A nanobody against an MmcQ-like protein

Target, an MmcQ-like protein or possibly one domain of it: MDIEQVRDYCLQLPGVTEDAPYGPQMVVFRIEGKIFLHLPLEYADPRISIKLPPEEGQELRERYEAVSAAYHLNKRHWNDVLIENRFSEEQIKSWILESYRLVLNGLPKRLREKYSGA

Starting binder, a nanobody of 125 residues: QVQLVESGGGSVQAGGSLRLSCAASGTTLSNYDLGWFRQAPGKEREGVAALRPGFGTTYYADSVKGRFTVSLDNAKNTVYLQMNSLKPEDTALYYCAAVFSQTSRLLSPGSYDYWGQGTQVTVSA

A model of the two together, with the target as the first chain:
């Protein structure tokens, strides 16, 4: 999966916006103003940072060399994933969706009800 | 839009087995946290089993561990509850439930948005 495919998938998710709060070389994707994915644009080996439940994130990092604790973010929840030639598109999309779903759970009930998956 | 329909309930003698099914329409269940709940007459609804398909994680109430198994068939968009070694205290109306946001309390009824109508399980001594 490449950078453009990641961007296209994120923008298909309900209520997702993109912006560059850290400058033009780092794109983020948000739901209700909360970031669920960081997409740095400058790496030769493309990667994303996604938020996962701590135990499930730890299991992925133990299983996959291409998954590591996020370098610049809260390492308990944020995971860096190498996306090119490491995993199927389906697998990366599934993990992106899990990050989106986790961030939805942190919203006030009134807001997260807007995004029921239907 | 999301519709959940349970089936497979019935009467069985203690020690017997049943498999409950919950078929979904209007969505893909693998994108949800999924739960099985039950309610006996005069009691509150309680969590029985849950599944987070994105990670393959399963959760069980202590009263059913080792006897019940939750699973998802993606091709049929159907979640199952295999109930073995049934006891009279398992007698209840069984519900399946789904929620899109990742709940931290998978066995809590209050965490779920979508519910089926329920299927009755009766276990005689």
């Amino acid at each position: 999966m490449d950078i453009e495919q990641v961007r296209d998938y994120c923008l298909q998710l309900p209520g997702v916006t993109e912006d560059a709060p850290y400058g033009p070389q780092m794109v983020v994707f948000r739901i209700e103003g909360k970031i669920f994915l960081h997409l740095p644009l400058e790496y030769a080996d493309p990667r994303i940072s996604i938020k996962l439940p701590p135990e499930e994130g730890q299991e992925l990092r133990e299983r996959y060399e291409a998954v590591s604790a996020a370098y610049h973010l809260n390492k308990r929840h944020w995971n860096d994933v190498l996306i090119e030639n490491r995993f199927s598109e389906e697998q990366i999309k599934s993990w992106i969706l899990e990050s989106y779903r986790l961030v939805l759970n942190g919203l006030p009930k009134r807001l997260r009800e807007k995004y029921s998956g239907a | 839009q999301v519709q959940l329909v349970e089936s497979g309930g019935g009467s069985v003698q203690a020690g017997g087995s049943l498999r409950l099914s919950c078929a979904a329409s209007g969505t893909t269940l693998s994108n949800y946290d999924l739960g099985w709940f039950r309610q006996a007459p005069g009691k509150e609804r309680e969590g029985v089993a849950a599944l987070r398909p994105g990670f393959g994680t399963t959760y069980y109430a202590d009263s059913v561990k080792g006897r019940f198994t939750v699973s998802l068939d993606n091709a049929k968009n159907t979640v199952y509850l295999q109930m073995n070694s049934l006891k009279p205290e398992d007698t209840a109306l069984y519900y399946c439930a789904a929620v899109f946001s990742q709940t931290s309390r998978l066995l809590s009824p209050g965490s779920y948005d979508y519910w089926g109508q329920g299927t009755q399980v009766t276990v005689s001594a």

The site comprised helical target residues, including E56, L60 and much of the stretch from Q91 to R112, together with the loop residues L52 and P53 and the tail from Y115 to A118. All three of the nanobody's complementarity-determining regions (CDRs) reached it. Residues are numbered sequentially along each chain, without an antibody numbering scheme. All structures and binding effects described here were computed, and none was tested by experiment.

Trial 1. The first edit was S101A in CDR3, where the serine rested against target L104 and N105. It was predicted to be beneficial and was carried forward. Alanine kept both contacts, although binder Q102 drew away from target P53. The serine had made no hydrogen bond to the target, so removing its hydroxyl probably spared the cost of burying a polar group beside a leucine.

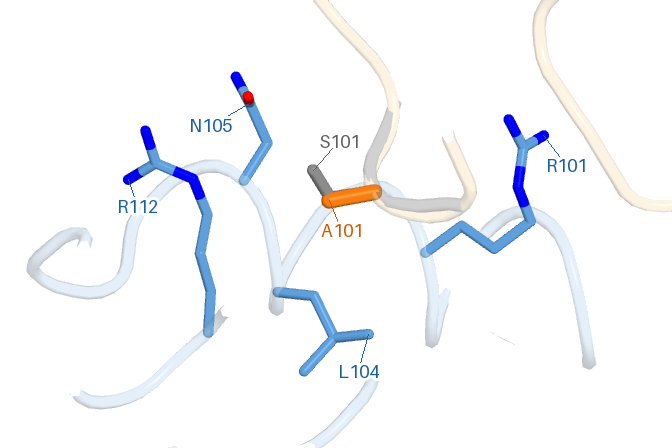
S101A near target L104 and N105, with the old side chain in gray, the new one in orange and target residues in blue. These views use one predicted model apiece and draw its polar contacts as dashes; the text counts only contacts that most of the models share.

Trial 2. Q102Y replaced a CDR3 glutamine that packed against target R101 and L102 and hydrogen-bonded to the side chain and backbone of E98. Its own backbone bonded to target R101 and N105. Predicted affinity fell sharply, and the variant could not be placed reliably on the target. A slender, flexible amide can both donate and accept hydrogen bonds in a confined space, and a rigid phenol probably could not reproduce that geometry.

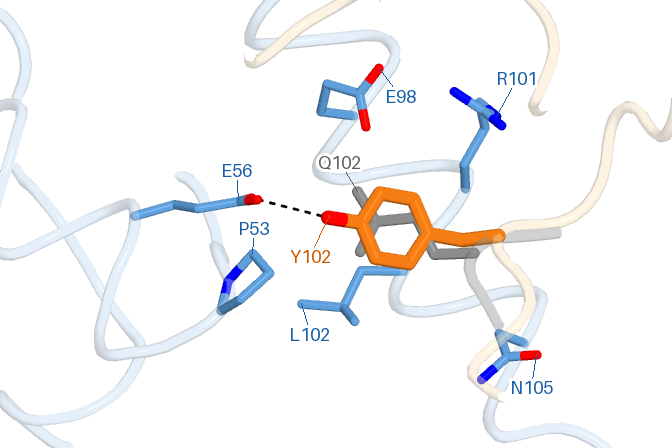
Q102Y with target E98, R101, L102 and N105.

Trial 3. In CDR1, Y32S exchanged a tyrosine that lay against target G117 and hydrogen-bonded to its backbone. The edit was predicted to be highly damaging, and no dependable model of the complex emerged. Serine has a hydroxyl but neither the reach nor the flat surface of tyrosine, and losing either could have loosened the hold on the target's tail.

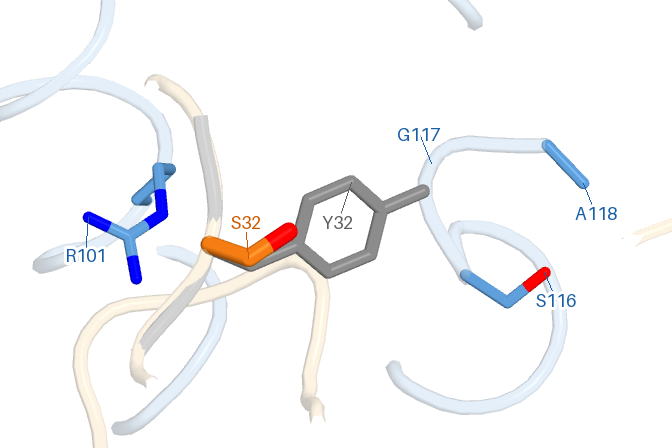
Y32S beside target S116, G117 and A118, with the variant superimposed on the earlier design's pose.

Trial 4. Q102F returned to the glutamine that bonded to target E98 and lay against R101 and L102. This edit was expected to reduce affinity greatly, and the binding orientation was left uncertain. Phenylalanine has no polar group to offer E98. Since tyrosine had fared similarly, an aromatic ring seemed a poor substitute for the amide, with or without a hydroxyl.

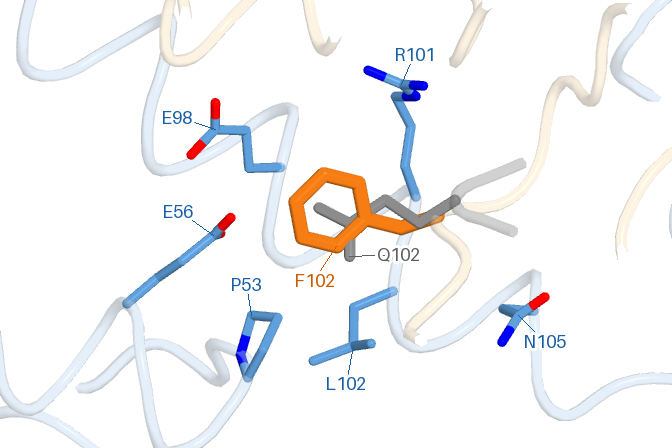
Q102F among target P53, E98, R101 and L102.

Trial 5. N31W altered a CDR1 asparagine that touched target L97 and hydrogen-bonded through its backbone to target R101. The prediction was strongly deleterious, with no trustworthy bound arrangement. A nearby leucine might seem to invite a larger hydrophobic partner, but the indole may have been too bulky to fit while the backbone stayed within reach of R101.

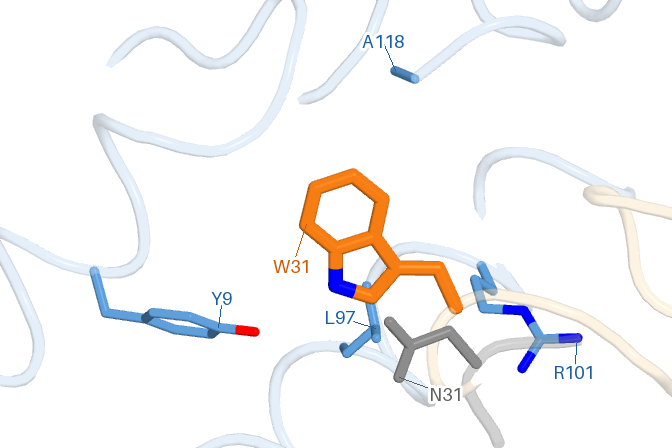
N31W near target Y9, L97 and R101.

Trial 6. Y32F removed only the hydroxyl from the tyrosine that packed on target G117 and bonded to its backbone. Predicted affinity rose, and S101A+Y32F became the best design so far. The ring still lay on G117, while binder Q102 regained its contact with target P53 and binder Y114 gained a hydrogen bond to the backbone of target S116. Taken with the serine result, this suggested that the ring mattered more than the hydroxyl. Glycine, having no side chain, lets a flat ring approach the backbone closely.

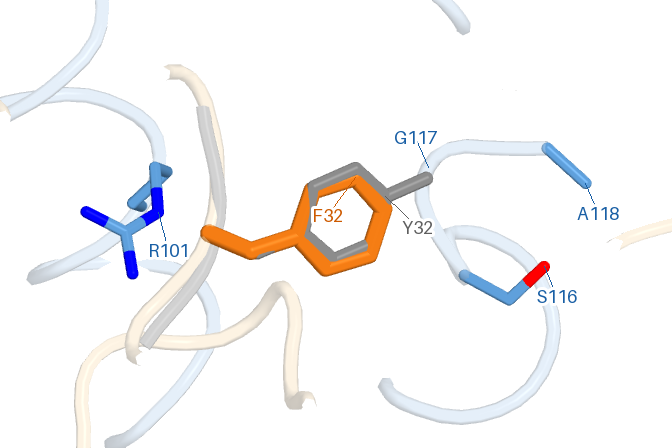
Y32F with target R101, S116 and G117.

Trial 7. F32Q put a polar side chain in place of the phenylalanine resting on target G117. It was predicted to be very damaging. The glutamine only grazed target R101, and other contacts disappeared: binder V2 left target A118, binder T27 lost its hydrogen bond to the G117 backbone, and binder A101 parted from target N105. The ring therefore appeared to support a wider set of contacts around the target's tail.

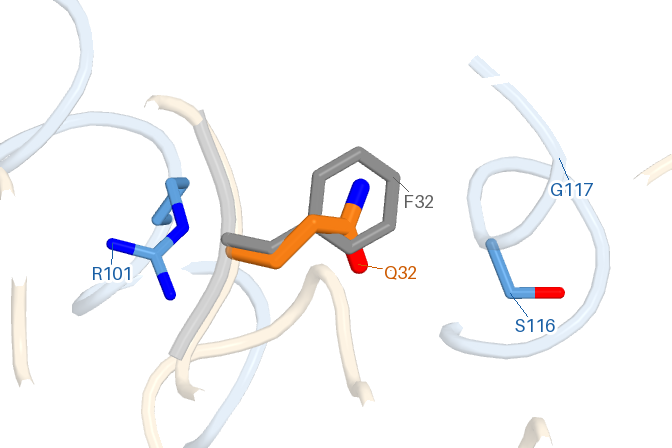
F32Q beside target R101, S116 and G117.

Trial 8. T103Y enlarged a CDR3 threonine that made only glancing contact with target N105. Predicted affinity dropped steeply, and the complex could not be modelled with confidence. So faint an original contact does not explain the loss. The branched threonine may have helped shape the loop that presents Q102, or tyrosine may simply have lacked room.

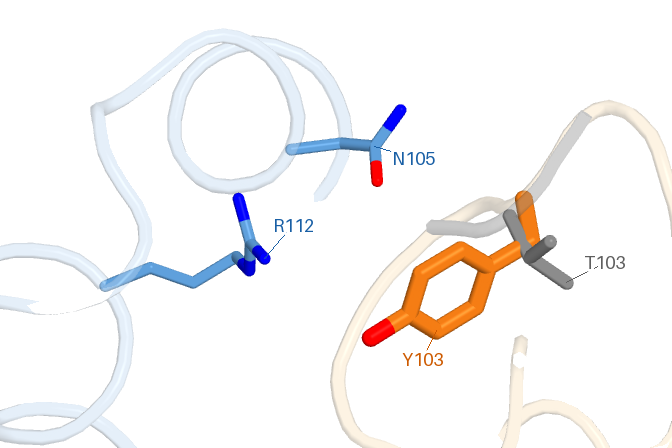
T103Y near target N105 and R112, with the variant overlaid on the earlier design's pose.

Trial 9. D33Y changed the CDR1 aspartate that formed a salt bridge with target R101. A large reduction in affinity was predicted, and no reliable binding position was found. The edit removed the negative charge paired with an arginine that binder N31, F100 and Q102 also engaged. Loss of that pairing was a likely cause, though the added bulk may have contributed.

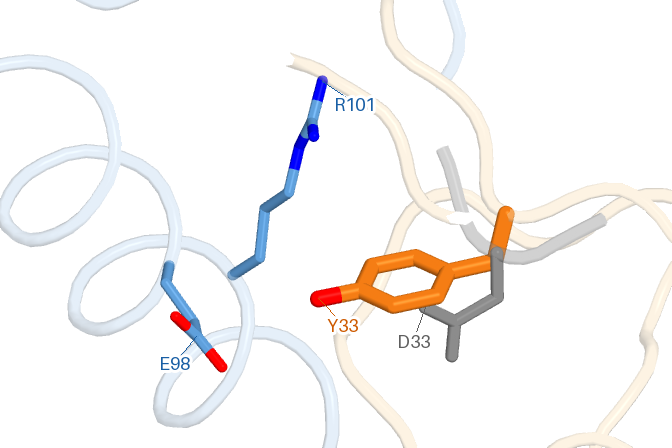
D33Y with target E98 and R101.

Trial 10. In CDR2, F55L replaced a phenylalanine that packed against target L52, P53, E56, L60 and E98. The edit was predicted to be advantageous and joined S101A and Y32F in the best design so far. Leucine kept L52, E56 and E98 but no longer reached P53 or L60. Binder T57 now packed on target E56, and binder D33 came close to the like-charged target E98. These contacts do not clearly account for the gain, although a smaller hydrophobic side chain may have let CDR2 settle more comfortably.

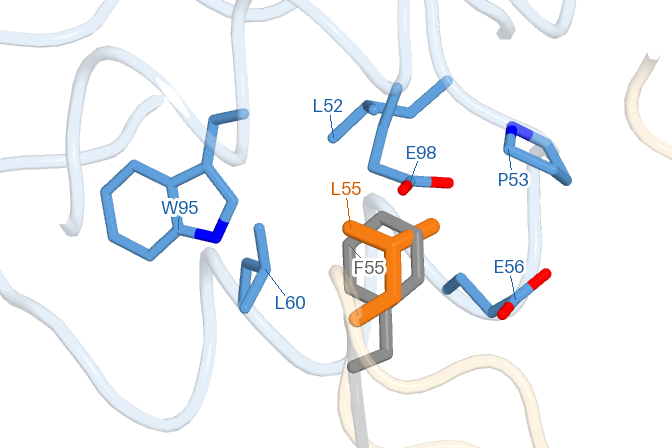
F55L among target L52, P53, E56, L60 and E98.

Trial 11. T57N replaced the CDR2 threonine that both touched target E56 and hydrogen-bonded to it. Predicted affinity fell. Asparagine still packed on E56, but its hydrogen bond went to target E59. Binder R52 gained packing against E56 and binder Y59 bonded to it, yet these additions did not compensate. The short threonine probably placed its hydroxyl particularly well for this glutamate.

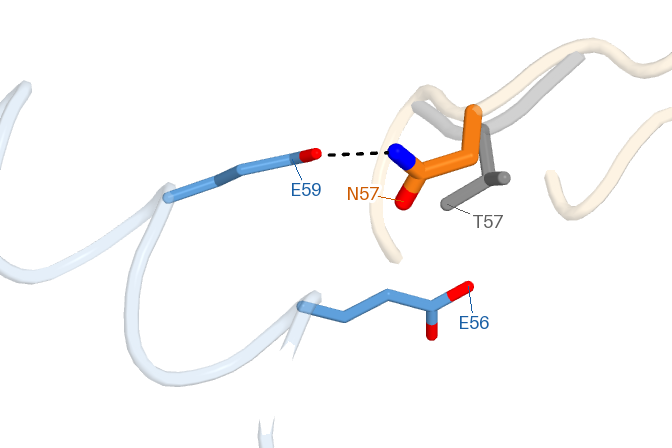
T57N beside target E56 and E59.

Trial 12. R52K altered the CDR2 arginine that formed a salt bridge with target E56 while lying near the like-charged target R101. Although it preserved the charge, the edit was predicted to be severely deleterious, and the variant's placement was uncertain. Charge alone thus seemed insufficient. Arginine's longer reach and planar guanidinium group may have allowed a pairing with E56 that lysine could not make.

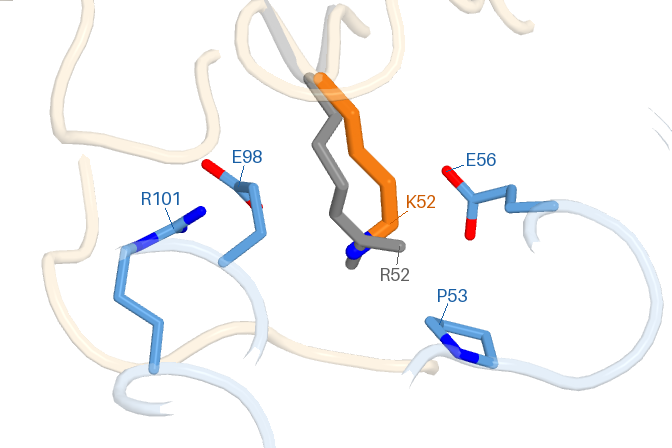
R52K near target E56, E98 and R101, with the variant superimposed on the earlier design's pose.

Trial 13. Q102Y was tried again, now in the design carrying S101A+Y32F+F55L. Here the glutamine touched target P53, R101 and L102 and made its hydrogen bonds to E98, R101 and N105. The edit was again expected to reduce affinity greatly. This time the model showed tyrosine packing against all of those residues but making none of the hydrogen bonds. Binder L55 also lost target L52, binder A101 lost target N105, and binder Y114 lost a bond to target S116, while binder Y59 gained one to target E56. Broader packing apparently could not replace the glutamine's polar network.

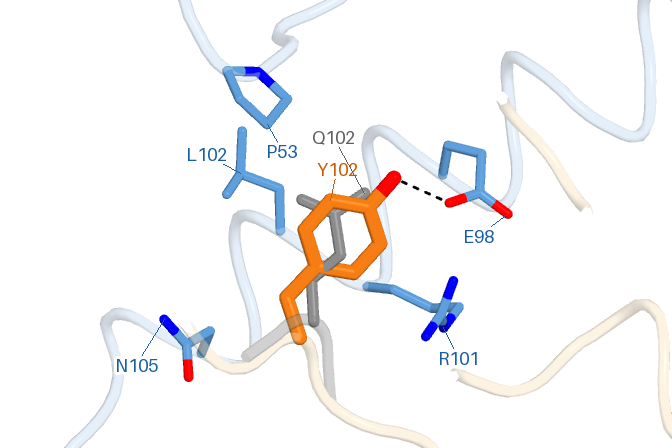
Q102Y with target P53, E98, R101, L102 and N105.

Trial 14. T57W introduced tryptophan where threonine packed against and bonded to target E56. It was predicted to be damaging. The indole spread across target E55, E56 and E59 without hydrogen-bonding to them, and binder R52 gained packing on E56. Covering carboxylates without supplying a polar partner is likely to be costly. As with asparagine, the loss coincided with giving up this position's direct bond to E56.

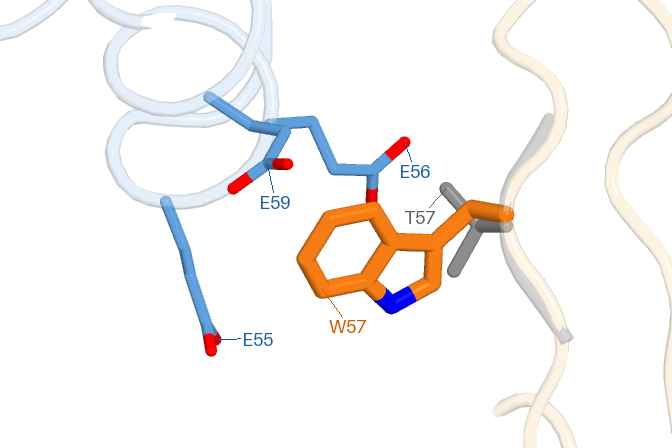
T57W against target E55, E56 and E59.

Trial 15. F32E placed a carboxylate where phenylalanine lay on target G117. Predicted affinity fell far, and no credible bound structure was obtained. Any attraction to the nearby target R101 apparently did not make up for the missing ring. Serine, glutamine and glutamate had all been strongly disfavored here, consistent with a need for an aromatic surface.

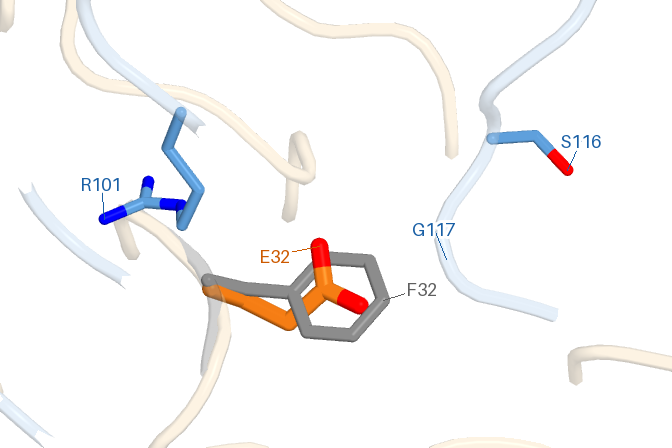
F32E near target R101, S116 and G117, with the variant overlaid on the earlier design's pose.

The best design overall carried Y32F+F55L+S101A. It was predicted to bind far better than the starting nanobody, and its interface was modelled with confidence.

Final binder: QVQLVESGGGSVQAGGSLRLSCAASGTTLSNFDLGWFRQAPGKEREGVAALRPGLGTTYYADSVKGRFTVSLDNAKNTVYLQMNSLKPEDTALYYCAAVFAQTSRLLSPGSYDYWGQGTQVTVSA

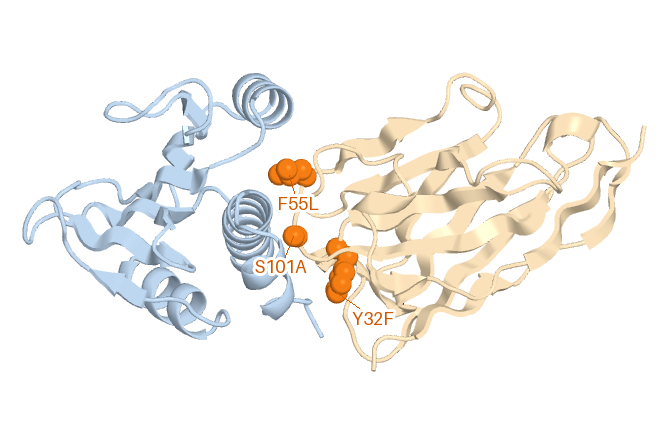
The whole final complex, with the target in pale blue, the binder in pale orange and the side chains that differ from the start as orange spheres.

The predictions favored a binder with precisely placed polar groups: aspartate at 33 for target R101, glutamine at 102 for target E98, and arginine at 52 and threonine at 57 for target E56. Around these they favored modest nonpolar side chains, with alanine at 101 against target L104 and leucine at 55 against target L52. Position 32 appeared to need an aromatic ring over target G117, preferably phenylalanine. Binder F100, packed between target Y100, R101, L104 and the tail, and binder Y114, bonded to target S116, also contributed to the modelled interface but were never varied.

The predictions argued against the large aromatic residues tried at binder positions 31, 33, 57, 102 and 103, against polar replacements for the ring at 32, and against treating lysine as equivalent to arginine at 52. Each favored edit made a side chain slightly smaller while leaving the salt bridges and the bonds of Q102 in place.